Minibinder design against a Rhodococcus MarR-family protein

The starting design was a 90-residue helical minibinder that lay against a possible MarR-family transcriptional regulator from Rhodococcus, mainly through its third helix, with help from its second. Nothing here rests on measurement: every structure and every effect on binding was predicted.

Target sequence: MERDIRLALAVRDLVLAVERYRGHAARGHLRIGVTETVALGHLYVNGPLTASELAAELTITSASATELVDRIEQAGYARRVPHPTDRRKRLISLSDHGRDEFSRIYGELGEMLGEVYHPMPPADQRLIDQFITEASAAINNRVRADAKPQTSRRALDDKTTA

Starting binder sequence: MSPLYRPARSMARDLLRELRRALRSPRLSRADRAVLRSLAGKVQAHLDRLEGLGDAAPRSEIYMISLAVNSLKSKYVSARQRSGAERFEA

Modelled complex:
């Protein structure tokens, strides 16, 4: 129990350090917040997404996703492009500028973390990699489960089948 | 040139191999099969970019590709946890 609390606080400290660095690295050229940076990351990892898919990735409303897309498009980091198979839909695509800025910030962060990580024995590196992957997956699955509408679990259970 | 290149390529190749193995499972649902095919396509794209750049790739680009592949691995682990590992066994 005490180790679990210490671990959670250590993770919090790491997250805060990363955000502090992101804010520092962005001060000269761009003013984007955490949410915008996370959105650019999803576009980098997944390729183009609809606003609805981006909203789902960020666990935000469609209205908030539209506002976010407007901001990152106005900043020149992304643009709306036609969907390849449904012209009524738009995909949000990372611009070259958005890719370059995201890569710069997180590439620099990766280099700093690498100075700590790469001297470690390979077995320790694998344990760190495994823990981060499994922990992230467990947290994301819990957020996904909590974000689901209660229609399939509670509302259906509340209905009288008849 | 870069000591980061081979580990990044290995990570991407290992994940792609595991995704392809899981896609051979007769127990995958239609939804899970679609998820795994999508993930495999994305991992392949990052691997192609890394190999296209070669061992002269900038360190920052190698780190970014490693980050993207690790994020895709997390999505695979999430899907496996939700559906049960036995459904993903070939």
């Amino acid at each position: 129990m005490e180790r679990d609390i210490r671990l959670a606080l250590a993770v919090r400290d790491l997250v805060l350090a990363v955000e502090r660095y992101r804010g520092h690295a962005a001060r000269g050229h761009l003013r984007i917040g955490v949410t915008e940076t996370v959105a650019l990351g999803h576009l980098y990892v997944n390729g183009p997404l609809t606003a609805s898919e981006l909203a789902a990735e960020l666990t935000i409303t469609s209205a908030s996703a539209t506002e976010l897309v407007d901001r990152i498009e106005q900043a020149g980091y992304a643009r709306r492009v036609p969907h390849p198979t449904d012209r009524r839909k738009r995909l949000i695509s990372l611009s070259d500028h958005g890719r370059d800025e995201f890569s710069r910030i997180y590439g620099e962060l990766g280099e700093m973390l690498g100075e700590v990580y790469h001297p470690m024995p390979p077995a320790d590196q694998r344990l760190i990699d495994q823990f981060i992957t499994e922990a992230s997956a467990a947290i994301n699955n819990r957020v996904r489960a909590d974000a689901k509408p209660q229609t399939s679990r509670r509302a259906l259970d509340d209905k009288t089948t008849a | 040139m870069s000591p980061l290149y081979r580990p990044a390529r290995s990570m991407a190749r290992d994940l792609l191999r595991e995704l392809r193995r899981a896609l051979r499972s007769p127990r995958l649902s239609r939804a899970d099969r679609a998820v795994l095919r999508s993930l495999a396509g994305k991992v392949q794209a990052h691997l192609d970019r890394l190999e296209g750049l070669g061992d002269a790739a900038p360190r920052s680009e190698i780190y970014m590709i490693s980050l993207a592949v690790n994020s895709l691995k997390s999505k695979y682990v999430s899907a496996r946890q939700r559906s049960g590992a036995e459904r993903f066994e070939a």

The middle of the binder's third helix (Met64, Ala68, Ser71 and Leu72) covered a largely hydrophobic target patch made up of Tyr44, Val45, Phe102, Ser103 and Tyr106. Farther along, binder Val77, Ser78, Gln81 and Arg82 met the target helix running from Thr133 to Arg144. From the second helix, Lys42 hydrogen-bonded to target Asn46, and His46 to the backbone of target Val45. Each variant was made from and compared with the reference, meaning the best design up to that point, initially the starting design.

Variant 1. K42A with V77Y: a worse binder, by prediction. Binder Ala42 still touched target Asn46 but could not make the lysine's hydrogen bond. On the third helix, Val77 had rested against target Thr133, Glu134 and Ala137, whereas tyrosine reached only Thr133. Nearby hydrogen bonds, from binder Ser78 to the target Ala137 backbone and from binder Gln81 to target Glu134, also disappeared. The ring may have been too bulky for this spot, although either mutation could have caused the decline.

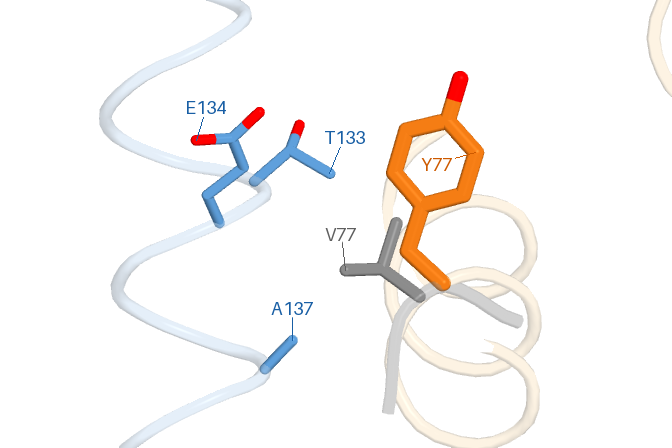
V77Y beside target Thr133, Glu134 and Ala137, with the old side chain gray, the new one orange and the target's residues blue. Only one of the repeated predictions is pictured each time, with dashes for its possible hydrogen bonds; a bond that most other predictions lack is treated as absent in the text.

Variant 2. The grip of the P58S, Y63K, Q81R variant on the target was predicted to loosen sharply. No reliable placement emerged, so its contacts could not be read. In the reference, binder Pro58 sat in a loop without lasting target contact, Tyr63 lay against target Gly110 and Glu111, and Gln81 hydrogen-bonded to target Glu134 and Asn141. Removing a proline can loosen a loop, and the other mutations added positive charge at the interface, but their effects could not be separated.

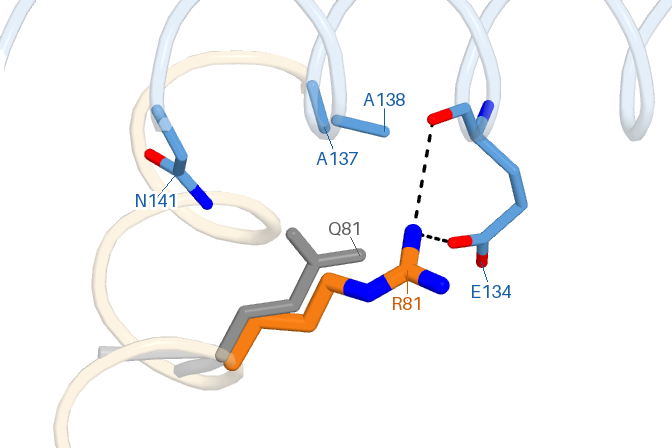
Q81R with target Glu134, Ala137, Ala138 and Asn141.

Variant 3. With E61F, S71V and K73N, predicted binding suffered badly. Again the binder found no dependable position. Its Glu61 had only grazed target Tyr44 and Arg99, while Ser71 had rested on target Val45 and Lys73 on target Thr133. Valine and asparagine are both relatively poor helix formers, so the third helix may have been strained, but that remained an inference.

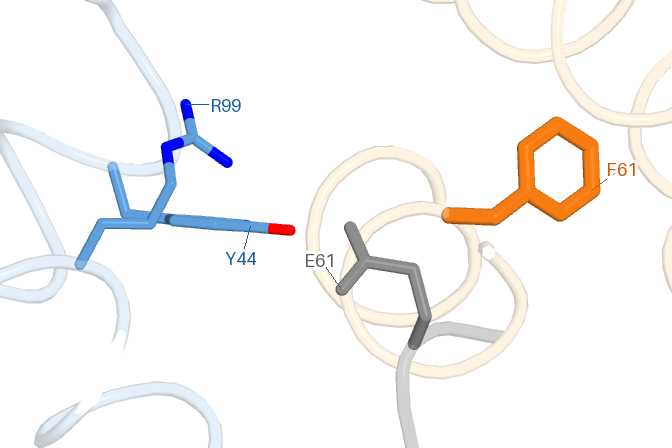
E61F near target Tyr44 and Arg99, with the variant laid onto the earlier design's pose.

Variant 4. Y63R was expected to leave the binder holding the target about as tightly as before. Near the start of the third helix, tyrosine had covered target Gly110 and Glu111. Arginine gave up Gly110, stayed against Glu111 and formed a salt bridge with it. Such exposed charge pairs often gain little, because both partners must shed water. The position evidently did not need an aromatic ring, and the reference was kept.

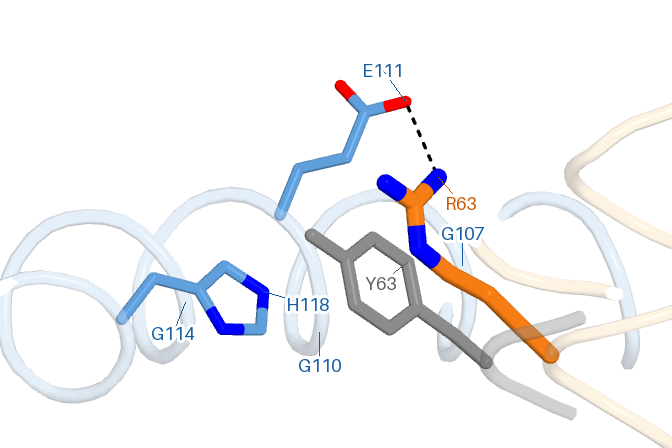
Y63R with target Gly107, Gly110, Glu111, Gly114 and His118.

Variant 5. R49M with M64Y: a worse binder in the prediction. The variant could not be placed with confidence. Binder Arg49, on the second helix, had been close to the like charge of target Arg99, so a neutral residue might have relieved some repulsion. Binder Met64, however, had fitted among target Tyr44, Phe102, Ser103 and Tyr106. A rigid ring may follow that surface less well than flexible methionine, though the pairing left the cause open.

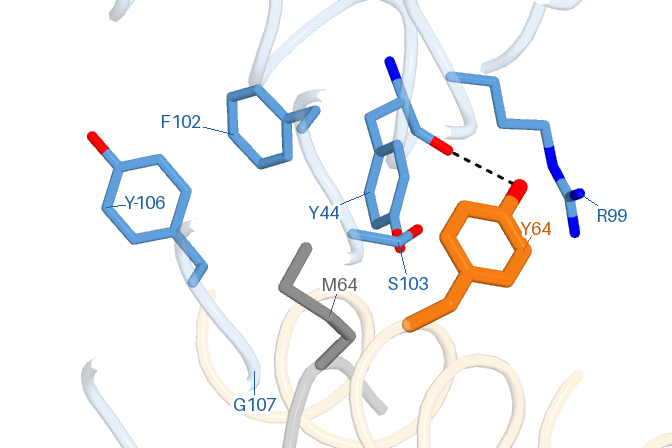
M64Y among target Tyr44, Arg99, Phe102, Ser103, Tyr106 and Gly107.

Variant 6. The modelled grip of the R82Q variant neither tightened nor loosened appreciably. Late in the third helix, Arg82 had hydrogen-bonded to target Asn141 and leaned on target Arg144 despite their shared charge. Glutamine merely brushed Asn141. The bonds from binder Ser78 to the Ala137 backbone and Gln81 to Glu134 were lost, while the backbone of binder Ser60 gained one to target Glu111. Relief of repulsion may have offset the losses, and the mutation was not kept.

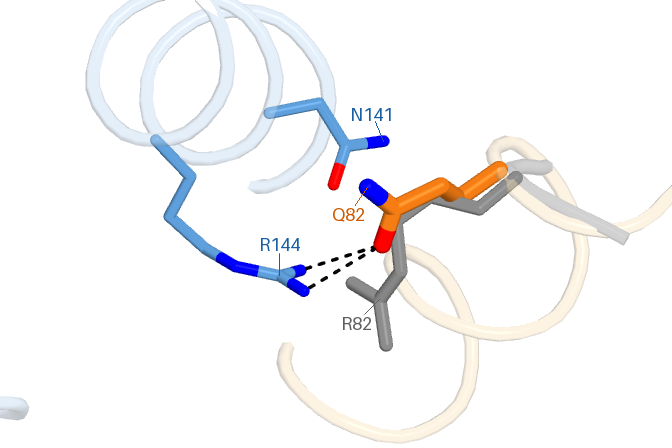
R82Q beside target Asn141 and Arg144.

Variant 7. As for K75M, predicted binding was essentially unaffected. Binder Lys75, on the third helix, had formed a salt bridge with target Glu57. Methionine lost it and made only glancing contact with target Val45 and Asn46, while binder Ser78 gained a hydrogen bond to target Asn141. The salt bridge therefore seemed to contribute little that could not be replaced. The reference stayed unchanged.

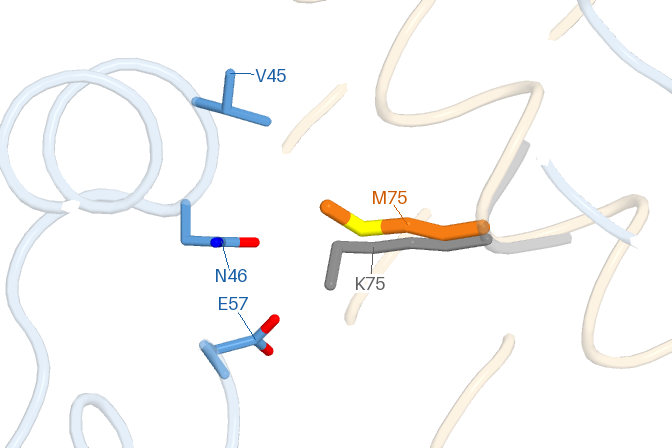
K75M with target Val45, Asn46 and Glu57.

Variant 8. R49M, S60Y and Q81R were expected to leave the binder holding the target far less tightly. No trustworthy arrangement of the complex was obtained. The mutations removed the charge near target Arg99, put a large ring where binder Ser60 had skimmed target Gly107, and replaced the hydrogen-bonding Gln81. Both R49M and Q81R had appeared in earlier setbacks, which cast suspicion on them, but neither was tested alone.

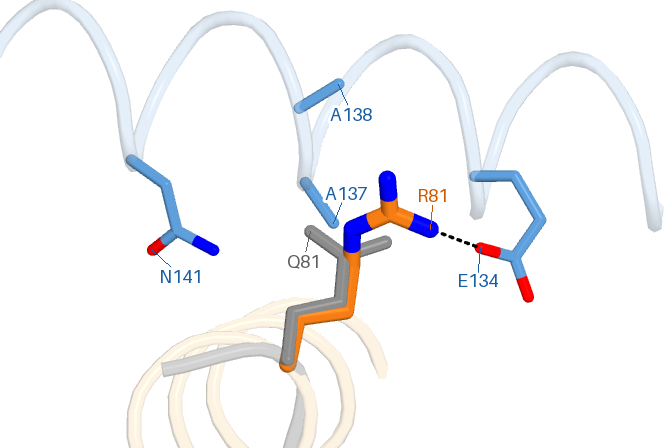
Q81R near target Glu134, Ala137, Ala138 and Asn141.

Variant 9. L67Y with Q81M: a better binder, by prediction. In the middle of the third helix, Leu67 had hardly reached target Tyr106, whereas tyrosine settled against target Tyr44, Val45 and Phe102. Met81 gave up glutamine's hydrogen bonds to target Glu134 and Asn141 and lay along Glu134, Ala137 and Ala138. Both changes plausibly buried more nonpolar surface, the ring on an aromatic patch and the methionine over small alanine side chains. Their shares of the gain were unknown, and both were carried into the new reference.

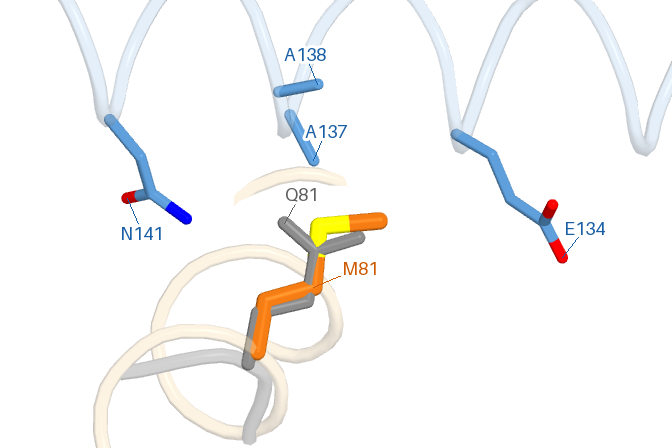
Q81M with target Glu134, Ala137, Ala138 and Asn141.

Variant 10. The grip of the K73L, M81K, R82Q variant was computed to stay about the same. The binder shifted, and all the mutated positions lost steady contact with the target helix bearing Thr133, Ala137 and Asn141. Binder Tyr67 also left target Tyr44 and Phe102, and Tyr63 left Gly110. Binder Glu61 gained a hydrogen bond to target Ser103 but approached the like charge of target Asp100. These contacts did not explain the unchanged outcome, and the reference was retained.

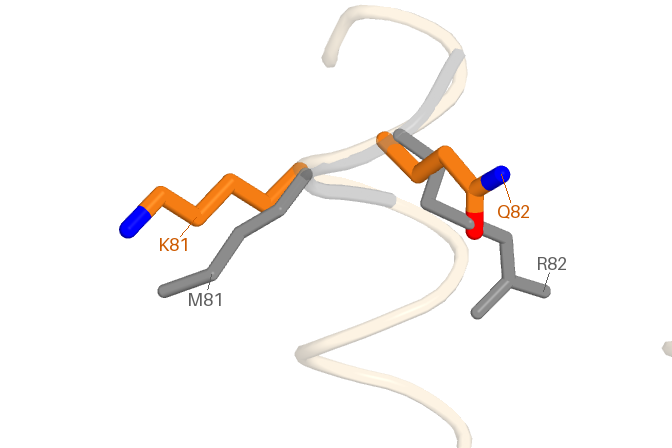
M81K and R82Q, with the old binder laid onto the new pose and no target residue near enough to be drawn.

Variant 11. With A68I, K73T and R82M, predicted binding suffered severely. The binder's position became too uncertain to assign contacts. Its Ala68 had sat directly on target Tyr44 and Val45, where a branched isoleucine might not fit. Lys73 and Arg82, which had touched target Thr133 and Asn141 respectively, had already been replaced by other residues without clear cost. That made crowding at position 68 a plausible but unproven cause.

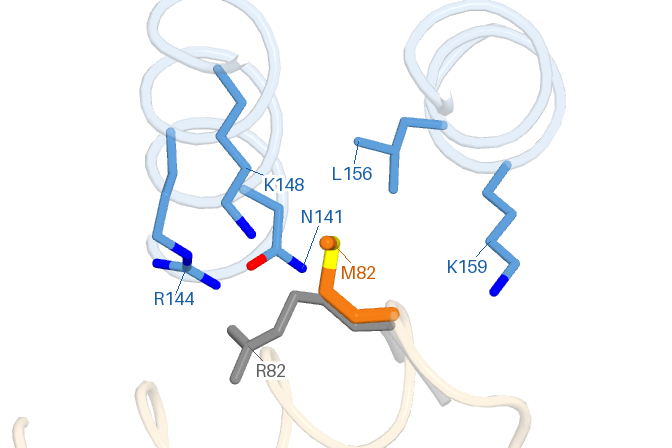
R82M with target Asn141, Arg144, Lys148, Leu156 and Lys159.

Variant 12. S78A was expected to leave the binder holding the target more tightly. Alanine preserved this third-helix position's contact with target Ala137 and its backbone hydrogen bond to target Asn141. The serine side chain's own bond to Asn141 went, as did the contact between binder Tyr67 and target Tyr44, so added contacts did not account for the gain. A small side chain with no hydroxyl to strip of water may simply have suited this close approach of helices. The variant became the reference.

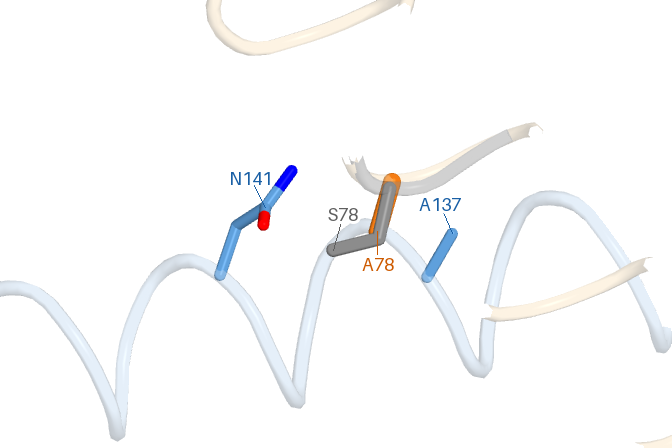
S78A beside target Ala137 and Asn141.

Variant 13. M64Y, S71V and M81N: a far worse binder in the prediction. Binder Tyr64 still met target Tyr44, Phe102 and Tyr106 but lost Ser103, and the adjacent binder Tyr67 lost Phe102, suggesting that the rings competed for room. Val71 touched target Val45 as serine had. The short, polar Asn81 abandoned methionine's contacts with target Glu134, Ala137 and Ala138 and only grazed Asn141. Both main contact areas were thus disturbed, and no single mutation could be blamed.

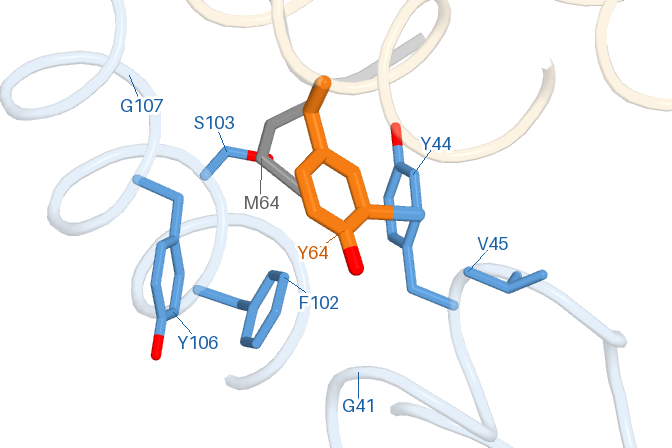
M64Y among target Gly41, Tyr44, Val45, Phe102, Ser103, Tyr106 and Gly107.

Variant 14. The K73R variant's predicted grip hardly changed. In this reference, binder Lys73 only just reached target Thr133, and arginine lay against it more fully. The swap conserved the charge, and the extra contact was probably too peripheral to matter. It was not kept.

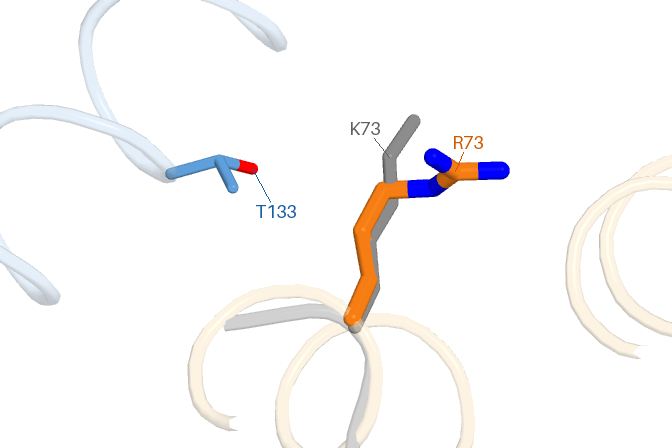
K73R beside target Thr133.

Variant 15. With E61D, Y63S and A78G, predicted binding improved. Binder Asp61 lost glutamate's faint contacts with target Tyr44 and Ser103, and Ser63 lost tyrosine's contacts with target Gly110 and Glu111. Gly78 no longer rested on target Ala137 but kept the backbone hydrogen bond to Asn141. Every side chain became smaller, perhaps letting the third helix seat more comfortably, though the contacts alone offered no explanation. The mutations were carried forward together.

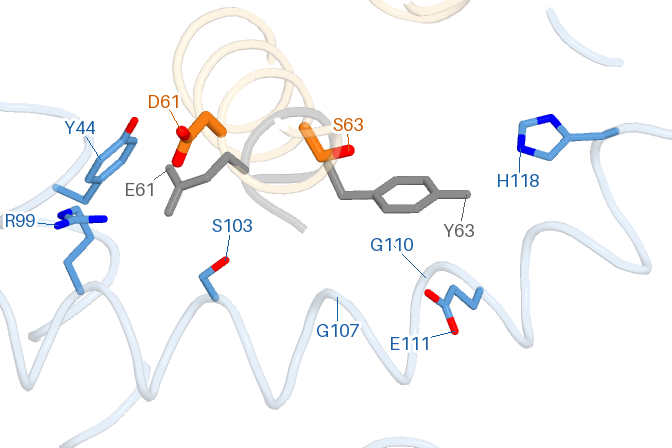
Y63S and E61D with target Tyr44, Arg99, Ser103, Gly107, Gly110, Glu111 and His118.

Variant 15 was the best design overall, differing from the start by E61D, Y63S, L67Y, S78G and Q81M. It was predicted to bind far better than the starting design, with a confidently modelled interface.

Final binder sequence: MSPLYRPARSMARDLLRELRRALRSPRLSRADRAVLRSLAGKVQAHLDRLEGLGDAAPRSDISMISYAVNSLKSKYVGARMRSGAERFEA

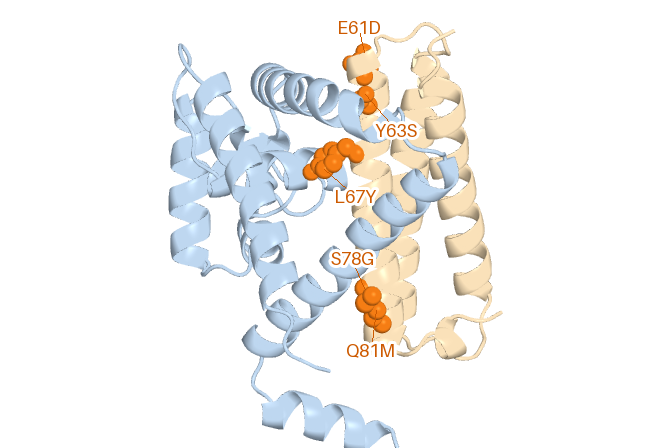
The whole final complex, with the target pale blue, the binder pale orange and the side chains that differ from the start as orange spheres.

The predictions favored close, mostly nonpolar coverage of two target surfaces. Over target Tyr44, Val45 and Phe102, the preferred binder had flexible Met64, aromatic Tyr67 and small Ala68 and Ser71, flanked by Leu72, while Lys42 and His46 supplied hydrogen bonds at the edge. Along target Thr133 to Asn141, it had compact Val77, hydrophobic Met81 and a very small residue at 78 whose backbone bonded to Asn141. Binder positions 61 and 63 needed no steady contact, and adding a salt bridge at 63 or removing one at 75 made little difference.

The predictions argued against more bulk at binder positions 64, 68, 71 and 77, against losing Lys42, and against arginine or asparagine at 81. Those mutations were only seen in combinations, so each remained a caution rather than a rule.